# Mutations in a nanobody directed at a BTB domain-containing protein

The target, a BTB domain-containing protein from the grass family (Poaceae): MKEGKEDMKPEVFKALLRFAYTGLLPETRKDQDVTCQHLLVAADRYGMRRLKLICEEKLCECINVGSAAIVLALAEQHRCEGLKKACFDFLAAPANLRAVVATEGFQHLSRSCPSLMAEVITMSLGIS

The starting nanobody: QVQLVESGGGLVQPGGSLRLSCAASGSISSFLIIGWYRQAPGEQRESVASMFMNGNTIYADSVKGRFTISRDNAKNTVALQMNSLKPEDTAVYYCHAGDADGGYVYHYWGQGTQVTVSS

Here is the predicted structure of the unmutated complex.
Amino acid sequence: MKEGKEDMKPEVFKALLRFAYTGLLPETRKDQDVTCQHLLVAADRYGMRRLKLICEEKLCECINVGSAAIVLALAEQHRCEGLKKACFDFLAAPANLRAVVATEGFQHLSRSCPSLMAEVITMSLGIS
Amino acid sequence: QVQLVESGGGLVQPGGSLRLSCAASGSISSFLIIGWYRQAPGEQRESVASMFMNGNTIYADSVKGRFTISRDNAKNTVALQMNSLKPEDTAVYYCHAGDADGGYVYHYWGQGTQVTVSS
């Protein structure tokens, strides 16, 4: 297990350890969504199902223009169906879609998740 | 009012190439998405290649590596370079533009241009 711990950011490792001992996560409503993204990845990697679902729920609550494409990629990569739906609900608003398309995260999404681009066209633009 | 006009269709042999062009009456760079659809007789219209306003592209699996979508903002055109053409590429090709404005999604279509790949 040494190798996994050495690859993890300290704040993510501390949150993971706190959850393992207490069953609790600190409130992340404000500026903790990047930590929550990393925690989702770690929870999936180590099979921590309850933690993974908690991370999904917290990320759903803070989807915004800057995060939507990044979170959508994570939801696809880690099979988070509820989080994926939340991202598409956000993108269903045309102003949000237009803003997200202009982000760096969206540019990278087309390379990492090409099938999501087809889904964006179908789901958010209403055209097959 | 947006008008899209396709050109460049025709008859070509298998393995050949064609370049389709679509001229737009409005600013092409302002559309959320622009691209190409095709419809073969008896089939449903299908997406071929699309480009988002940020330049990101998406291709149908059947045309990846053979077709290339490009945009020329100065000429206000979008093009589809079609290489290694196959009989199954035979269809009417339509230029499409999509935009999202004022809480609504708008779609614009050209008249279509016939591409025939003879076997």

The site is a largely hydrophobic, helical surface running from target Pro94 to the loop at Ile127, with the charged Arg98 among the nonpolar side chains. All three CDR loops of the nanobody reach it. Residues are numbered sequentially along each chain, without an antibody numbering scheme. Every structure and effect on binding described here is a model's prediction, plausible but unmeasured. Each variant is made from, and compared with, the best design so far, called the incumbent.

1. Asn56Met, in CDR2, is predicted to improve binding, and the variant becomes the incumbent. The asparagine hydrogen-bonds to target Ser110 and the Gln107 backbone, whereas methionine lies against target Pro114 and Met117. Burying nonpolar surface here appears to be worth more than those hydrogen bonds.

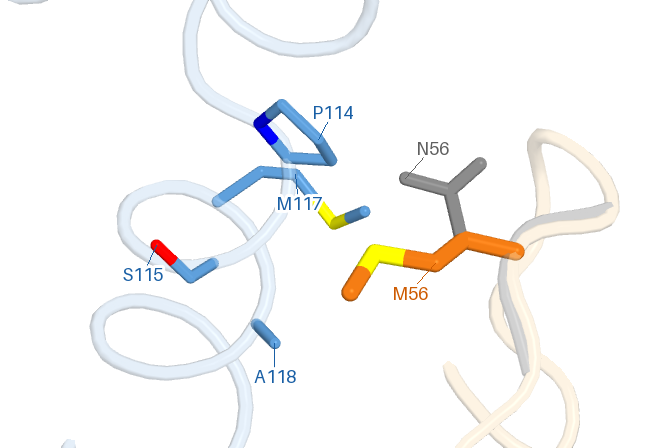
Asn56Met near target Pro114 and Met117, with the old side chain in gray, the new one in orange and target residues in blue. The close-ups each come from a single predicted structure, whose polar contacts are dashed; some don't hold up in repeat predictions, and the text doesn't count them.

2. Leu32Pro, in CDR1, is computed to be strongly unfavorable. The leucine rests on target Leu97, Arg98, Val101 and Leu125, and with proline the model cannot place the nanobody reliably. Proline has less reach and restricts the backbone, either of which could disrupt this contact.

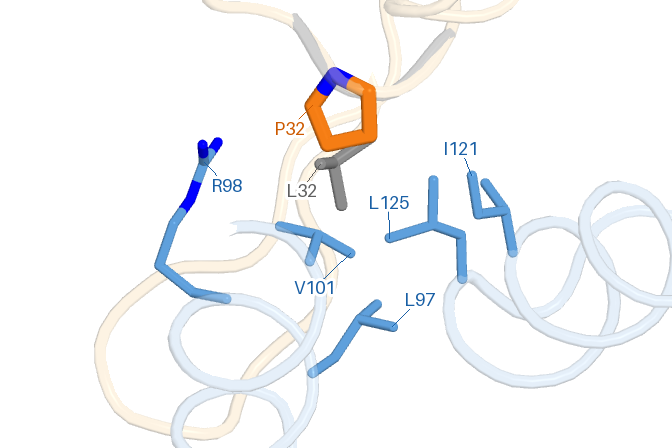
Leu32Pro beside target Leu97, Arg98, Val101 and Leu125.

3. Gly98Ala, in CDR3, is predicted to impair binding. The glycine grazes target Leu125, and alanine adds only a faint contact with Ile127. Binder His96 now meets target Ile127, but binder His107 loses its packing against Leu125, suggesting that even a methyl group disturbs its neighbors.

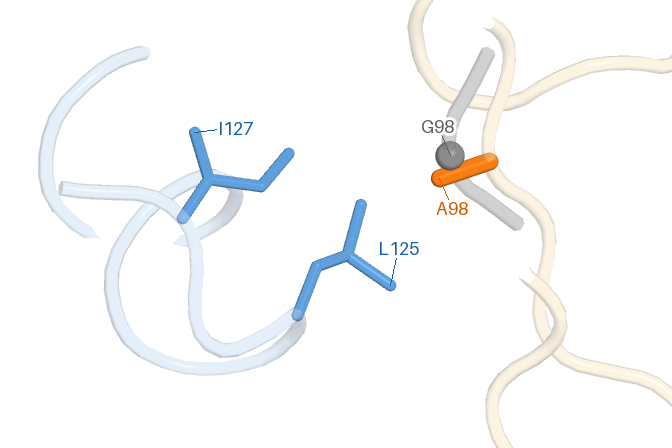
Gly98Ala near target Leu125 and Ile127.

4. Gly98Gln with Tyr104His is predicted to impair binding severely. The original CDR3 residues only brush target Leu125 and Pro94, respectively, yet the variant has no dependable pose. Crowding at binder position 98 would agree with the alanine result, although the two mutations cannot be separated.

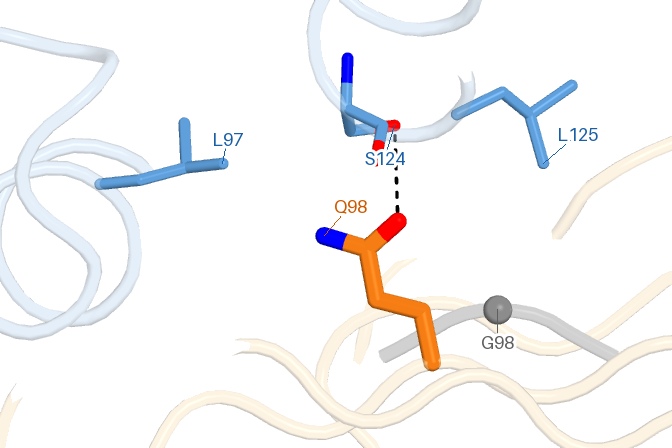
Gly98Gln near target Leu97, Ser124 and Leu125.

5. A large loss of binding is predicted for Asp99Glu in CDR3. The aspartate forms a salt bridge with target Arg98. Glutamate keeps the charge but adds a methylene group, and the docking becomes uncertain. Charge alone is evidently insufficient, perhaps because the bridge or the loop requires the shorter side chain.

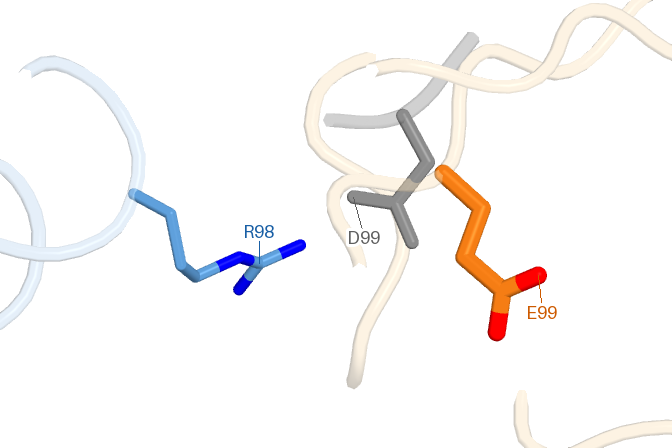
Asp99Glu opposite target Arg98.

6. Ile33His and His107Leu together are computed to be highly unfavorable. In the incumbent, both residues touch target Ile127, and His107 also lies against Leu125 and hydrogen-bonds to its backbone. No convincing complex emerges for the variant. Leucine cannot make that side-chain bond, and histidine at position 33 brings polarity to a nonpolar contact, so either may be responsible.

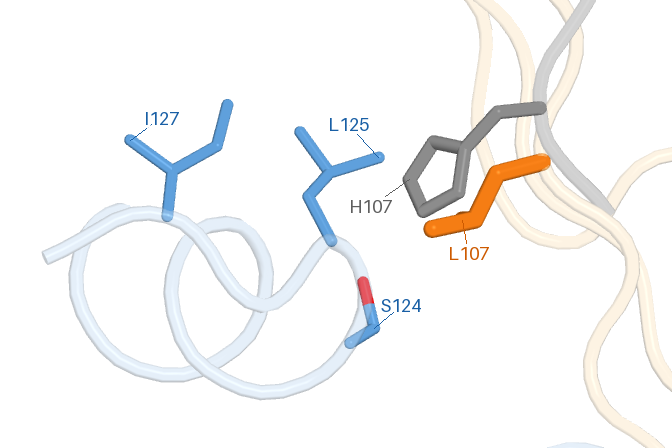
His107Leu beside target Ser124, Leu125 and Ile127.

7. Combining Asn54Tyr, Asp99Asn and His107Phe is predicted to impair binding greatly. Binder Asn54 only skims target Ser110 and Met117, but the other mutations remove the charge paired with target Arg98 and the ring nitrogens able to bond to the Leu125 backbone. These are plausible causes, though without a trustworthy pose none can be singled out.

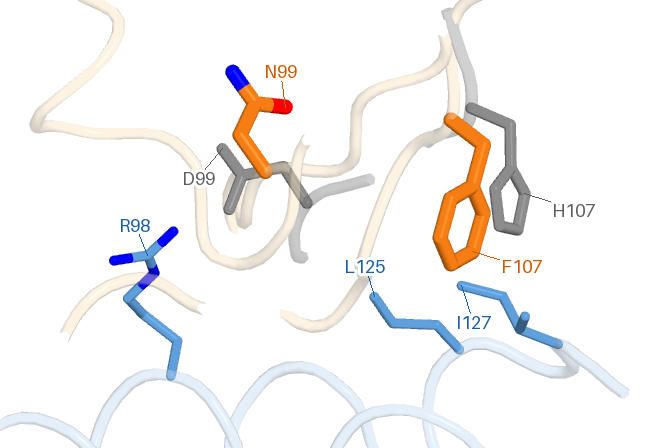
His107Phe and Asp99Asn with target Arg98, Leu125 and Ile127.

8. Phe52Gln, in CDR2, is computed to be very unfavorable. The phenyl ring covers target Met117, Ala118, Ile121 and Thr122, and its replacement leaves the binding mode unresolved. A flexible, polar amide is probably a poor substitute on this mostly hydrophobic helix face.

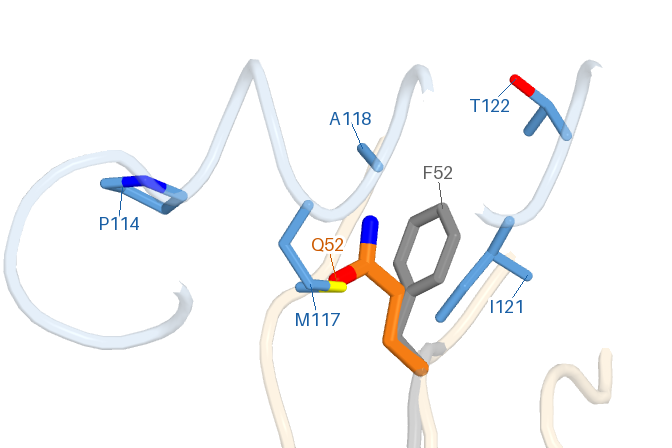
Phe52Gln against target Met117, Ala118, Ile121 and Thr122.

9. Val105Thr, in CDR3, is predicted to impair binding. Threonine retains the valine's contacts with target Pro94 and Leu125, and binder Ile58 gains one with target Ala118. Since the two side chains are similar in shape, the cost probably comes from placing a hydroxyl between nonpolar partners.

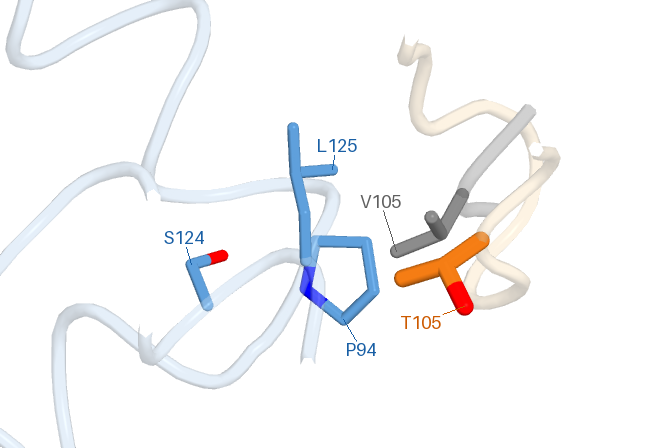
Val105Thr near target Pro94 and Leu125.

10. Met53Tyr, in CDR2, is computed to be favorable and is carried forward. Methionine touches target Val101, whereas tyrosine lies along Arg98 and hydrogen-bonds to its backbone. The nanobody shifts: its Phe52 moves from target Met117 to Val101, its Ile33 reaches Leu125, and its Asn54 bonds to the Val101 backbone. These gains apparently outweigh the loss of binder Ser30's hydrogen bond to target Arg98 and binder Leu32's contact with Leu97.

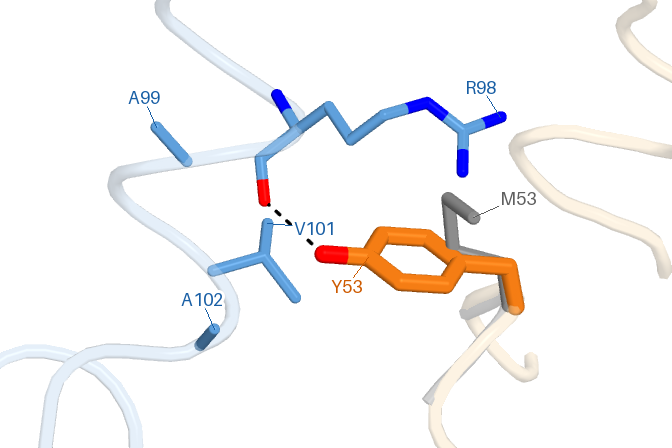
Met53Tyr beside target Arg98, Val101 and Ala102.

11. The CDR2 mutations Phe52Val, Met56Leu and Ile58Leu are predicted to impair binding sharply. Binder positions 52 and 56 leave the region around target Val101 for Met117 and Pro114, while position 58 slides from Met117 and Ile121 to Ala118. CDR1 regains some contacts in the shifted pose, but binder Tyr53 loses its hold on target Arg98. Removal of the aromatic ring may contribute, although its effect is not isolated.

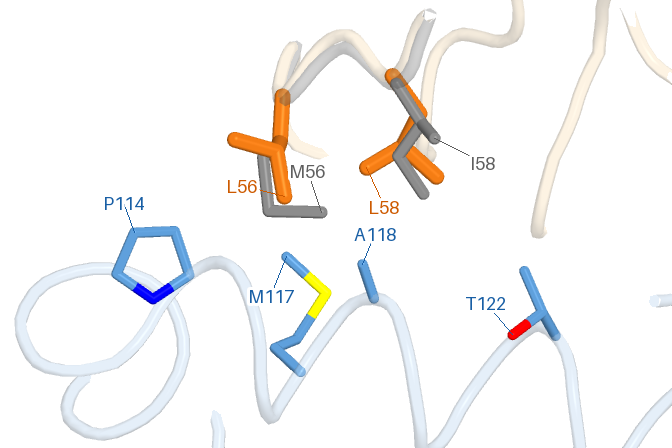
Met56Leu and Ile58Leu near target Pro114, Met117 and Ala118.

12. Phe52Tyr with His96Val is predicted to improve binding, giving a new incumbent. The tyrosine keeps the contact with target Val101, exchanges Leu97 for Phe106 and hydrogen-bonds to Ser124. In CDR3, valine meets target Leu125, where histidine met Ile127. Both changes look chemically apt, one pairing a hydroxyl with a polar partner and the other adding nonpolar contact, but the credit belongs to the pair.

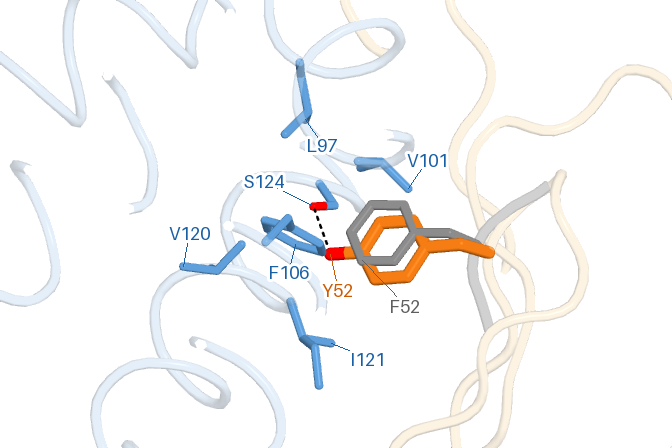
Phe52Tyr among target Val101, Phe106 and Ser124.

13. His107Arg is computed to be strongly unfavorable. In this incumbent, the histidine hydrogen-bonds to the backbone of target Gly126. Arginine touches Leu125 without making that bond, and the pose moves. A compact ring able to hydrogen-bond seems to suit the target's loop better than a long, charged chain.

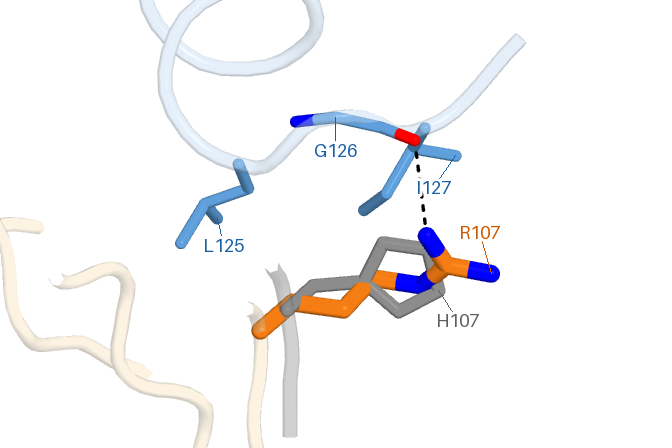
His107Arg beside target Leu125, Gly126 and Ile127.

14. Binding is predicted to improve with Ser50Val, Met56Val and Tyr104Lys, and all three are retained. Val50 offers target Ile121 a more hydrophobic partner than serine does, and Val56 contacts target Val101 and Phe106, where methionine contacted Phe106 and Gln107. Position 104 remains at the fringe, near target Pro94, while binder Ile58 gains contact with target Phe106. The valines offer the readiest explanation, but no mutation is tested alone.

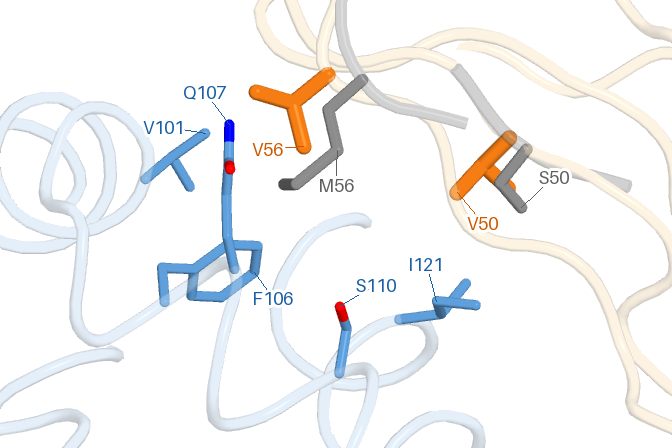
Met56Val and Ser50Val near target Val101, Phe106 and Ile121.

15. Val96Ser is predicted to impair binding markedly. Valine rests against target Leu125, whereas the smaller, polar serine makes no lasting contact. Binder Ser47 and Val56 also lose touch with target Ile121 and Phe106, respectively, so the valine may help seat the wider interface.

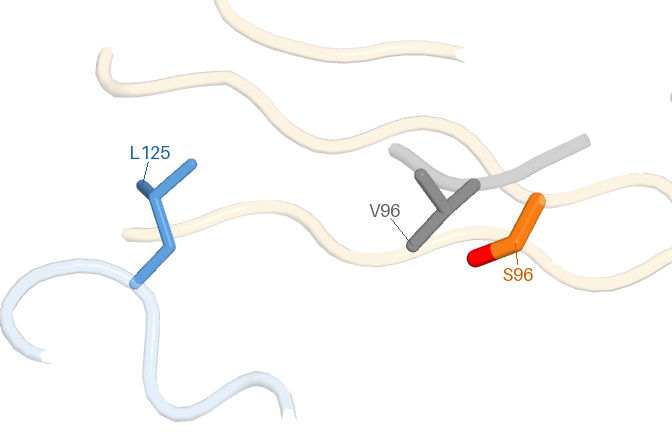
Val96Ser near target Leu125.

16. Tyr52Met, Val96His and His107Tyr in combination are computed to be highly unfavorable, and the model finds no credible pose. They replace the tyrosine bonded to target Ser124, the valine against Leu125 and the histidine bonded to the Leu125 and Gly126 backbone. Earlier incumbents accommodate His96, but the individual contributions here remain unknown.

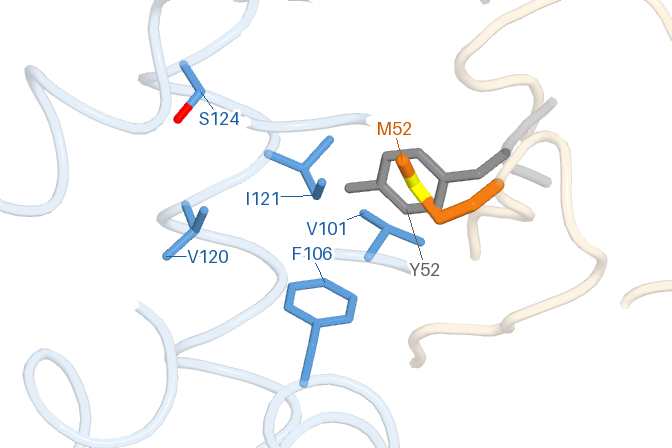
Tyr52Met among target Val101, Phe106 and Ser124.

The best design is variant 14, which has a confidently modelled interface and is predicted to bind far better than the starting nanobody. It carries Ser50Val, Phe52Tyr, Met53Tyr, Asn56Val, His96Val and Tyr104Lys.

Its sequence: QVQLVESGGGLVQPGGSLRLSCAASGSISSFLIIGWYRQAPGEQRESVAVMYYNGVTIYADSVKGRFTISRDNAKNTVALQMNSLKPEDTAVYYCVAGDADGGKVYHYWGQGTQVTVSS

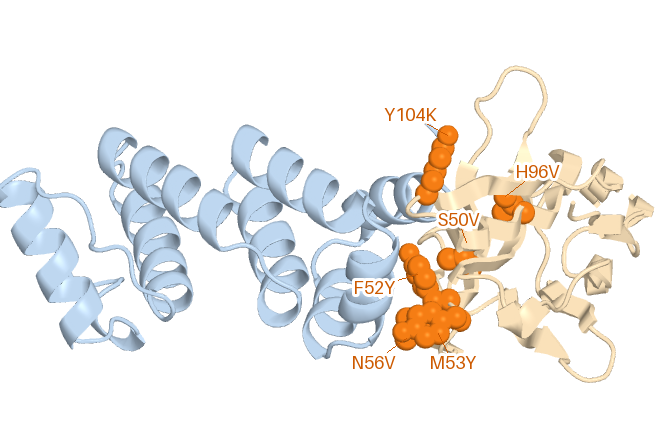
The final complex, with the target in pale blue, the binder in pale orange and side chains that differ from the start as orange spheres.

For this target, the predictions favor broad hydrophobic coverage with a few well-placed hydrogen bonds. Nonpolar side chains at binder positions 50, 56 and 58 cover target Val101, Phe106, Met117 and Ile121, while Ile33, Tyr37, Val96 and Val105 surround target Leu125. Position 52 is best served by an aromatic ring, with tyrosine also bonding to target Ser124. Tyrosine at binder position 53 engages target Arg98, and histidine at 107 bonds to the backbone of target Leu125 and Gly126.

The predictions disfavor proline at binder position 32, glutamine at 52, arginine at 107 and small hydroxyl-bearing residues at 96 or 105. They also favor leaving binder Gly98 and Asp99 unchanged, although the aspartate's salt bridge is not among the final contacts. Even seemingly conservative mutations in this CDR3 loop can be computed to weaken binding.